User: The target is GL17151 from Drosophila persimilis: MPKPIQLYYDFLSPPSRALWIALKWGRTPFADCPIALRKFEQLTDEYKNINRFQKVTAIVDGNFHLAETVAIVRYLSDKGQFSNQLYPRSVEERARVDEYLEWQHLNIRLA

The starting design is a 77-residue minibinder: QDPLKSVSILALIFRRLNVVDESFRPEDDEDEGDKKEEMAKLITEIIDEELEENDEPTRKSAEKLLERIEKVLKKYQ

Backbone model:
Amino acid sequence: MPKPIQLYYDFLSPPSRALWIALKWGRTPFADCPIALRKFEQLTDEYKNINRFQKVTAIVDGNFHLAETVAIVRYLSDKGQFSNQLYPRSVEERARVDEYLEWQHLNIRLA
Amino acid sequence: QDPLKSVSILALIFRRLNVVDESFRPEDDEDEGDKKEEMAKLITEIIDEELEENDEPTRKSAEKLLERIEKVLKKYQ
């Protein structure tokens, strides 16, 4: 039986909690792999093997490692493992979501 | 002709939850893991309840659900 993806997260991290909630809402099964940011677990050599950028939000899917929330959602959507209602596979619908995510990423982070 | 009507729930989730919350300052203690587990359980229950009752989320129902989730996140800060 295929194993669910592993999600490495900490609710202290805004991208982590947003992705965690998005996956629950999108009905994507995942194994919880909490990382304690307050104990600096993301800076260990062990975690560097999970995400070489040593930031808490990442997935592992078999031998495939991926960071960045939008990249992760797109990857799961392309595998048919993320809700089409939340992230559409239709070209024009996805483009609108991507347009907003790009606007939000630049405007909110820089403000 | 309303581009915001086609904005997916994902964009709304990331808009509301992917923001730095400087009030979130958990102490370093042994109960932190238990509190985070309870928070995750509460949020899962909120989401599961909404999905059972509402097969097709709207922007309005999604905003109300996110408001409930934000209250849980603030409780465990």

How does it sit?

Reply: Every structure and outcome here is a computed prediction, not a measurement. The binder's first helix lays Ile9, Leu10, Ile13 and Phe14 on a hydrophobic target surface that includes Ala18, Trp25, Leu86 and Leu101. Its second helix covers target Phe11 and Trp20 and forms salt bridges, while its third meets target Arg17, Ile21 and Trp25. This is our first baseline, the best design so far, and all edits are to the binder.

User: I only have budget for designs that improve binding. Does Ser8 to Met, Phe14 to Leu, Phe24 to Trp and Pro57 to Ile qualify?

Reply: It doesn't; predicted binding goes down. In the baseline, Phe14 rests against target Ala18, Thr69, Val70 and Leu101, and Ser8 hydrogen-bonds to the backbone of target Leu86. Leucine may underfill that pocket, and methionine lacks serine's hydroxyl, but the design has no reliable placement to confirm either explanation.

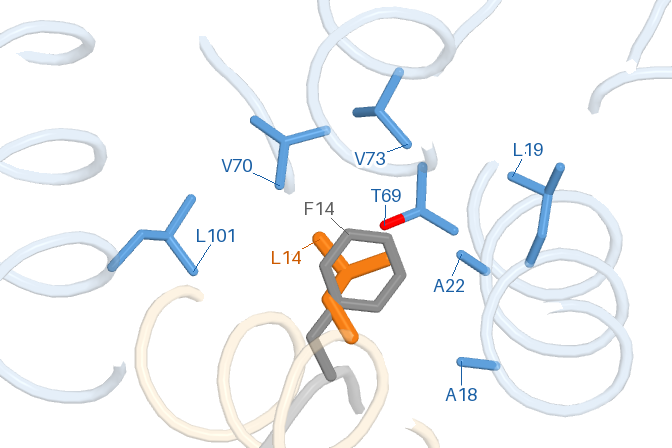
Phe14 to Leu near target Ala18, Thr69 and Leu101, with the old side chain gray, the new one orange and target residues blue. Dashes in these pictures mark polar contacts in a single prediction; a bond that most other predictions lack is treated as absent in the text.

User: Do Ile9 to Met, Leu10 to Arg, Asp21 to Phe and Leu66 to Lys make the binder stickier?

Reply: No, it is predicted to be less sticky, and its position becomes uncertain. Leu10 lies against target Val73, Leu86 and Tyr87, and Leu66 against target Trp25. Putting charges on these hydrophobic patches is plausibly costly.

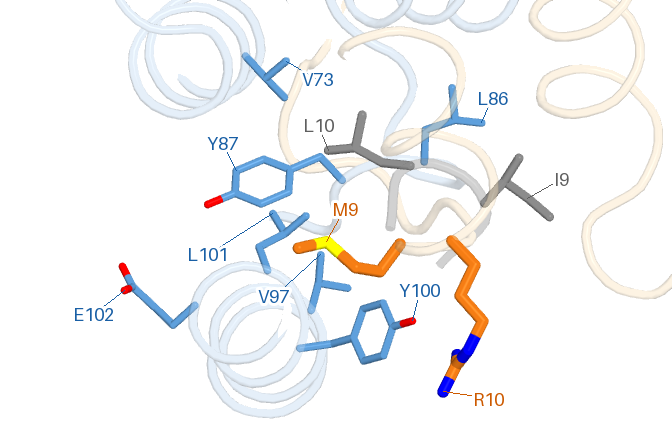
Leu10 to Arg and Ile9 to Met, overlaid on the baseline pose near target Val73, Leu86 and Tyr87.

User: Do Leu17 to Tyr, Asn18 to Gly and Phe24 to Met strengthen binding?

Reply: No, modelled binding gets weaker, with no dependable pose. Tyrosine may crowd Leu17's place beside target Ala18 and Ile21. Glycine removes the side chain of Asn18, which meets target Pro15, and could loosen the first helix.

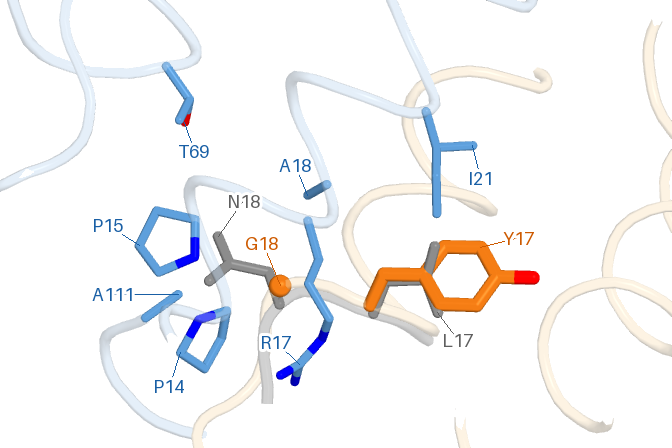
Leu17 to Tyr and Asn18 to Gly near target Pro15, Ala18 and Ile21.

User: True or false: with Ile9 to Leu, Ala11 to Leu, Leu17 to Ala and Asp21 to Arg, the design binds less tightly than the baseline.

Reply: True, it is predicted to bind less tightly. Its new contacts are unclear, but alanine probably gives up Leu17's packing, and Arg21 would bring a like charge near target Arg17.

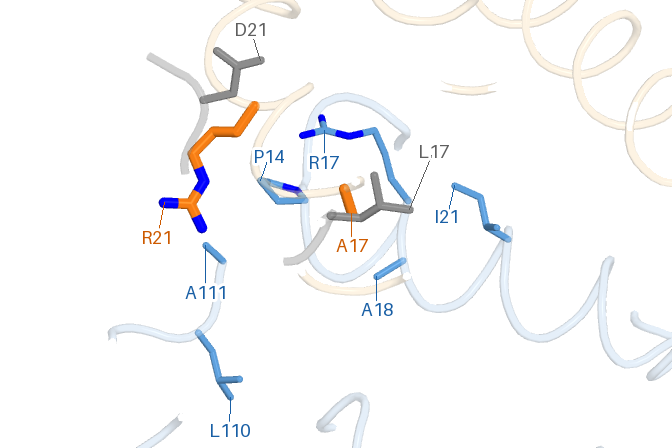
Leu17 to Ala and Asp21 to Arg near target Arg17, Ala18 and Ile21.

User: Might Phe14 to Leu, Phe24 to Tyr, Pro57 to Val and Leu73 to Tyr make this a weaker binder?

Reply: Yes, a weaker binder in the prediction, without a settled placement. Phe14 again loses its ring, while the third helix's Leu73, which leans on target Arg17, gains bulk. Either could spoil the fit, as could the loop edits.

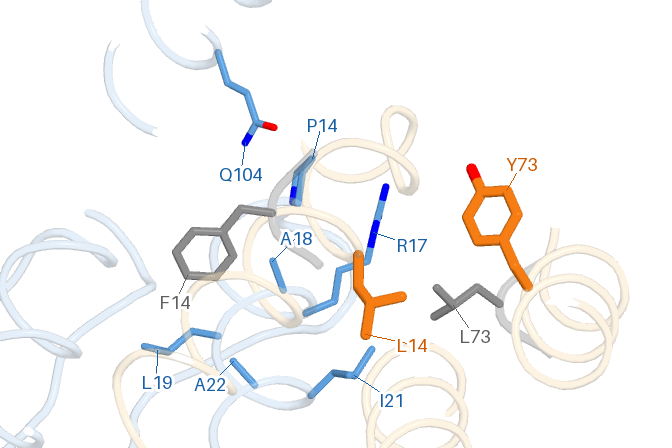
Phe14 to Leu and Leu73 to Tyr, overlaid on the baseline pose near target Arg17, Ala18 and Ile21.

User: If we introduce Ile13 to Gln, Phe14 to Leu, Pro26 to Arg and Glu27 to Asp, should we expect improvement?

Reply: No, expect a decline. No trustworthy pose emerges, but glutamine seems too polar for Ile13's place among target Ala18, Ala22 and Trp25. Pro26 sits against target Arg38, which could repel another arginine. The starting design remains the baseline.

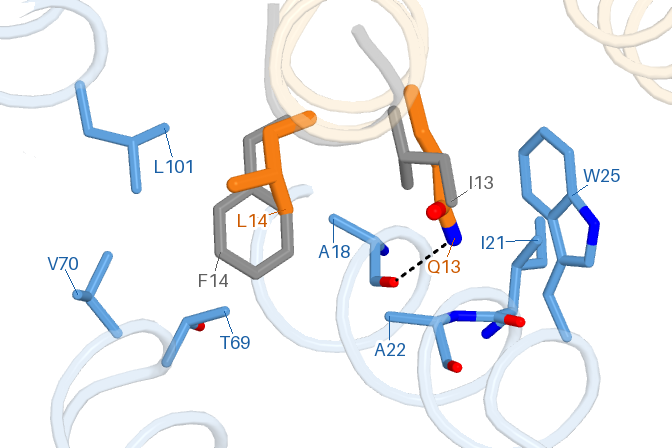
Phe14 to Leu and Ile13 to Gln near target Ala18, Ala22 and Trp25.

User: Does Leu17 to Gln, Asp21 to Pro and Pro57 to Leu qualify for my budget?

Reply: It qualifies; predicted binding goes up, and this becomes the baseline. Gln17 keeps leucine's packing and backbone hydrogen bond, and adds a side-chain hydrogen bond to target Arg17. An amide may suit this border between hydrophobic and charged surface. In the loops, Leu57 settles onto target Trp25 and Pro21 makes no lasting contact. The gain comes despite binder Arg15 and Val19 losing hydrogen bonds and Asn18 leaving target Pro15.

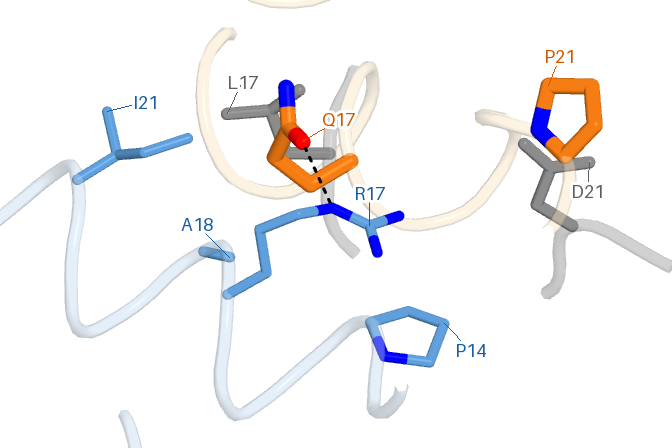
Leu17 to Gln and Asp21 to Pro near target Arg17, Ala18 and Ile21.

User: Do Val7 to Ile, Leu10 to His, Phe24 to Tyr and Leu57 to Val make it stickier?

Reply: No, far less sticky by prediction, with no clear docking position. Histidine may be too polar for Leu10's site on target Leu86 and Tyr87, and the shorter Val57 may cover target Trp25 less well.

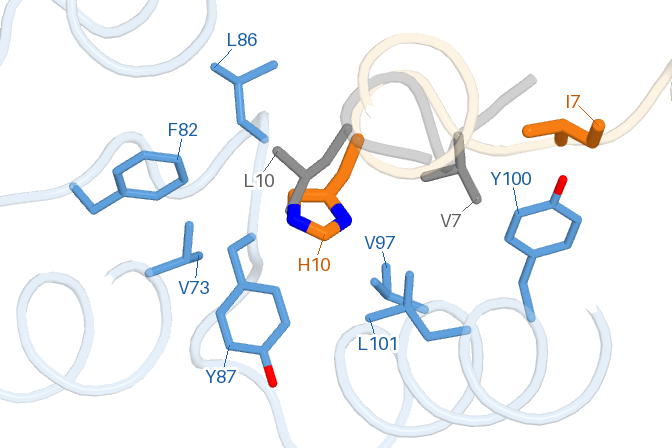
Leu10 to His and Val7 to Ile near target Leu86, Tyr87 and Tyr100.

User: Do Ser8 to Asn, Ile9 to Pro, Arg15 to Tyr and Gly33 to Glu strengthen binding?

Reply: Yes, they greatly strengthen modelled binding, giving a new baseline. Ser8 only grazes target Val97 in the outgoing baseline, whereas Asn8 packs against it and restores the hydrogen bond to target Leu86's backbone. Pro9 still meets target Trp25 and Leu86, and proline often suits the start of a helix. Tyr15 trades arginine's contacts with target Gln104 and Ile108 for an aromatic partner, target Tyr100. Glu33 only skims the surface. Binder Leu10 and Phe14 also gain packing, so no single edit can take the credit.

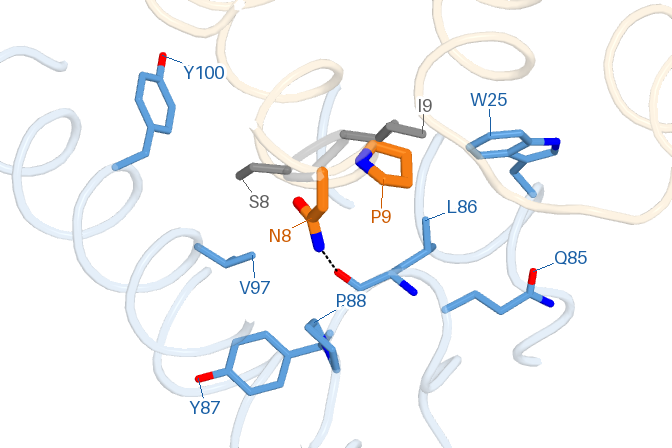
Ile9 to Pro and Ser8 to Asn near target Trp25, Leu86 and Val97.

User: True or false: with Leu4 to Asn, Tyr15 to Arg, Gln17 to Met and Leu57 to Pro, it binds less tightly than the baseline.

Reply: True, much less tightly in the prediction. Met17 still touches target Ala18 and Ile21 but loses the hydrogen bonds to target Arg17. Arg15 leaves target Tyr100, and Pro57 lacks leucine's backbone hydrogen bond to target Gln85. This suggests that packing alone does not replace those polar links.

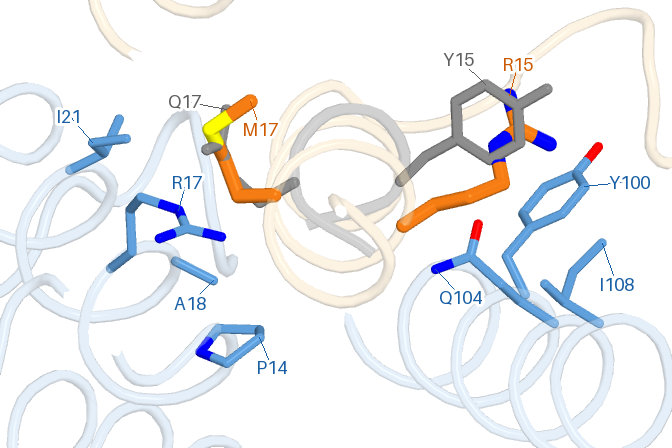
Gln17 to Met and Tyr15 to Arg near target Arg17, Tyr100 and Gln104.

User: I wonder whether Thr44 to Trp, Leu51 to Tyr and Leu65 to Trp make it a weaker binder.

Reply: Yes, it is computed to be far weaker, and it cannot be placed reliably. Thr44 brushes target Trp20 and Lys24, and both leucines adjoin target Trp25. Large rings may overcrowd this side of the second and third helices.

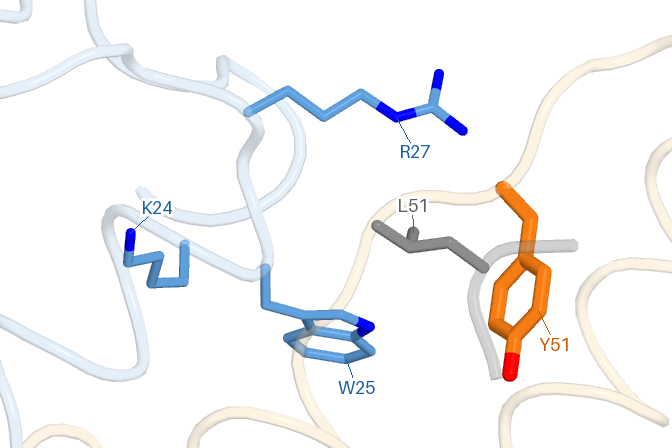
Leu51 to Tyr, overlaid on the baseline pose near target Lys24, Trp25 and Arg27.

User: Should we expect improvement from Pro9 to Glu, Glu32 to His and Lys36 to Arg?

Reply: No, expect a steep decline, with the pose in doubt. Glu9 would put a charge beside target Trp25 and Leu86, and histidine likely forfeits Glu32's salt bridge to target Arg38. Arg36 keeps the charge that pairs with target Asp10, though perhaps not the geometry.

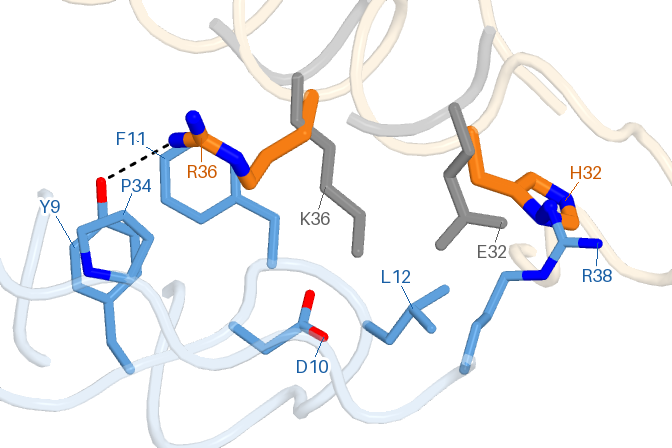
Lys36 to Arg and Glu32 to His near target Asp10 and Arg38.

User: Does Leu4 to Phe, Tyr15 to Leu, Gln17 to Arg and Met39 to Phe earn a place in my budget?

Reply: It doesn't; predicted binding goes down. Binder Arg17 keeps only the backbone hydrogen bond to target Arg17, perhaps because the like charges repel. Leu15 meets target Ile108 instead of Tyr100. Phe4 reaches target Trp103 and Phe39 stays on target Phe11, apparently without making up the loss.

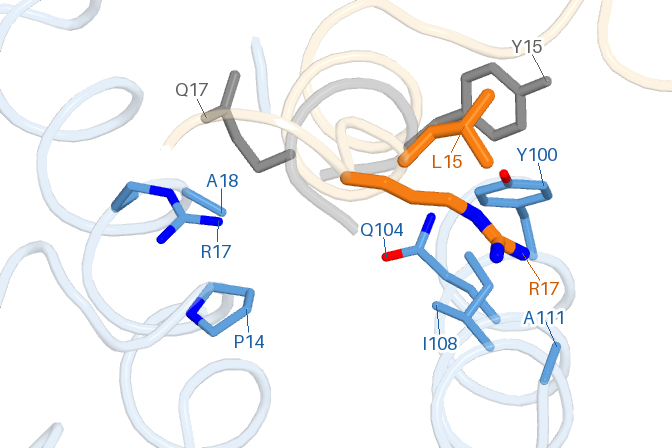
Gln17 to Arg and Tyr15 to Leu near target Arg17, Tyr100 and Ile108.

User: Is it stickier with Pro9 to Leu, Phe14 to Ser and Glu56 to Tyr?

Reply: No, it is expected to be much less sticky. The new arrangement is unresolved, but small, polar serine would probably leave a hole where Phe14 fits among target Ala18, Leu19, Thr69 and Leu101. Losing Pro9 may contribute too.

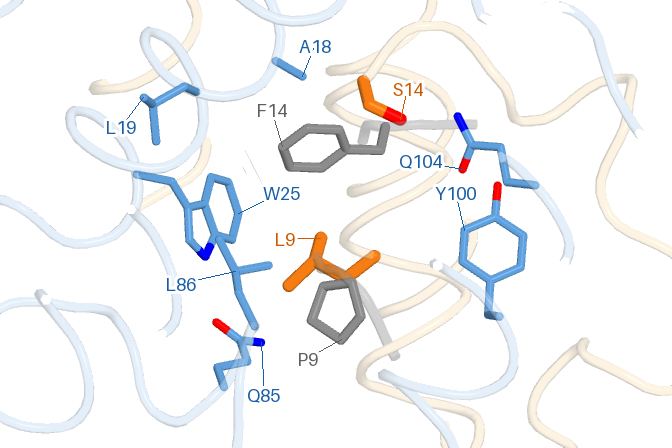
Phe14 to Ser and Pro9 to Leu near target Ala18, Leu19 and Trp25.

User: Do Gln17 to Ser, Phe24 to Leu, Glu56 to Leu and Ser61 to Tyr strengthen binding?

Reply: No, computed binding gets far weaker, and no convincing pose remains. Serine is probably too short to reproduce Gln17's contacts. Leucine removes Phe24's ring from target Phe11 and Leu12, and tyrosine may not fit where Ser61 meets target Trp25.

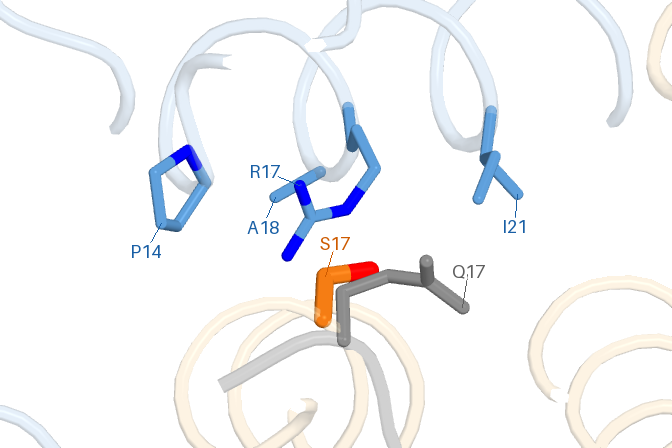
Gln17 to Ser near target Arg17, Ala18 and Ile21.

User: True or false: with Asn18 to Glu, Val20 to Thr, Arg25 to Ala and Ala40 to Arg, it binds less tightly than the baseline.

Reply: False; it is predicted to bind more tightly, and these edits are kept. Glu18 exchanges asparagine's hydrogen bond to target Gln104 for a salt bridge with target Arg109, while packing against both and target Pro14. On the second helix, Arg40 retains alanine's contacts with target Phe11 and Trp20 and reaches far enough to hydrogen-bond to target Tyr9. Thr20 and Ala25 make little or no contact, so Glu18 and Arg40 are the likelier contributors.

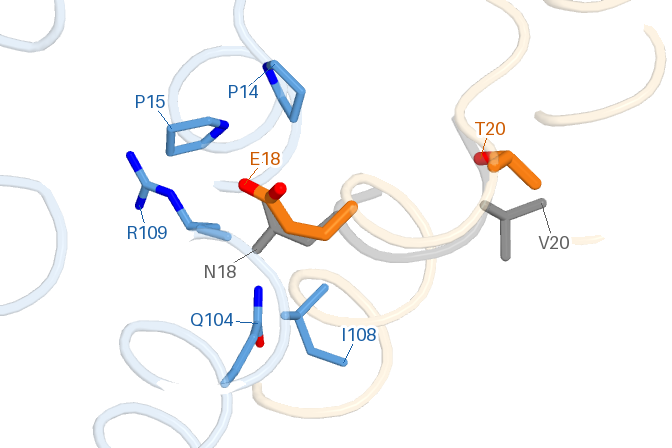
Asn18 to Glu and Val20 to Thr near target Pro14, Gln104 and Arg109.

User: Which design is best overall?

Reply: That last one, which is predicted to bind far better than the start: QDPLKSVNPLALIFYRQEVTPESFAPEDDEDEEDKKEEMRKLITEIIDEELEENDELTRKSAEKLLERIEKVLKKYQ

It carries Asn8, Pro9, Tyr15, Gln17, Glu18, Thr20, Pro21, Ala25, Glu33, Arg40 and Leu57.

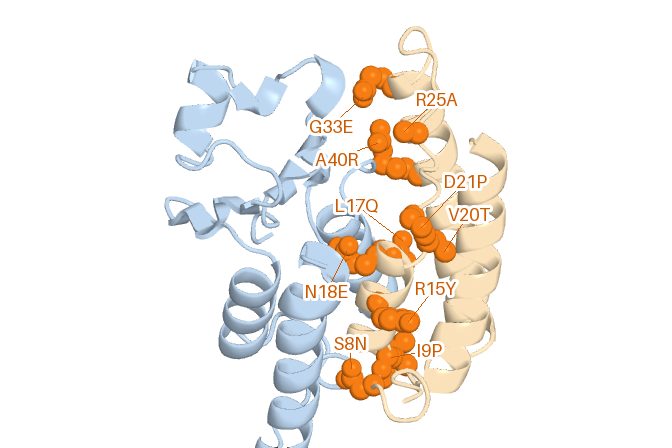
The final complex, with the target pale blue, the binder pale orange and side chains that differ from the start as orange spheres.

User: What does this target want from a binder?

Reply: The predictions favor a hydrophobic face on the first helix: Pro9, Leu10 and Ile13 along target Trp25 and Leu86, Phe14 in its pocket, and aromatic Tyr15 against target Tyr100. They also favor Phe24 on target Phe11 and Leu12, and leucines at binder positions 51, 57 and 65 around target Trp25.

Around that core, they favor matched polar groups. Binder Asn8, Gln17 and Arg40 hydrogen-bond to target Leu86, Arg17 and Tyr9, respectively, while binder Glu18, Glu32 and Lys36 pair with target Arg109, Arg38 and Asp10.

They disfavor designs that shrink Phe14, replace Phe24 or Gln17, put polar or charged groups on the hydrophobic face, or add large rings around target Trp25. Because the edits come in groups, each preference for a single position remains an inference.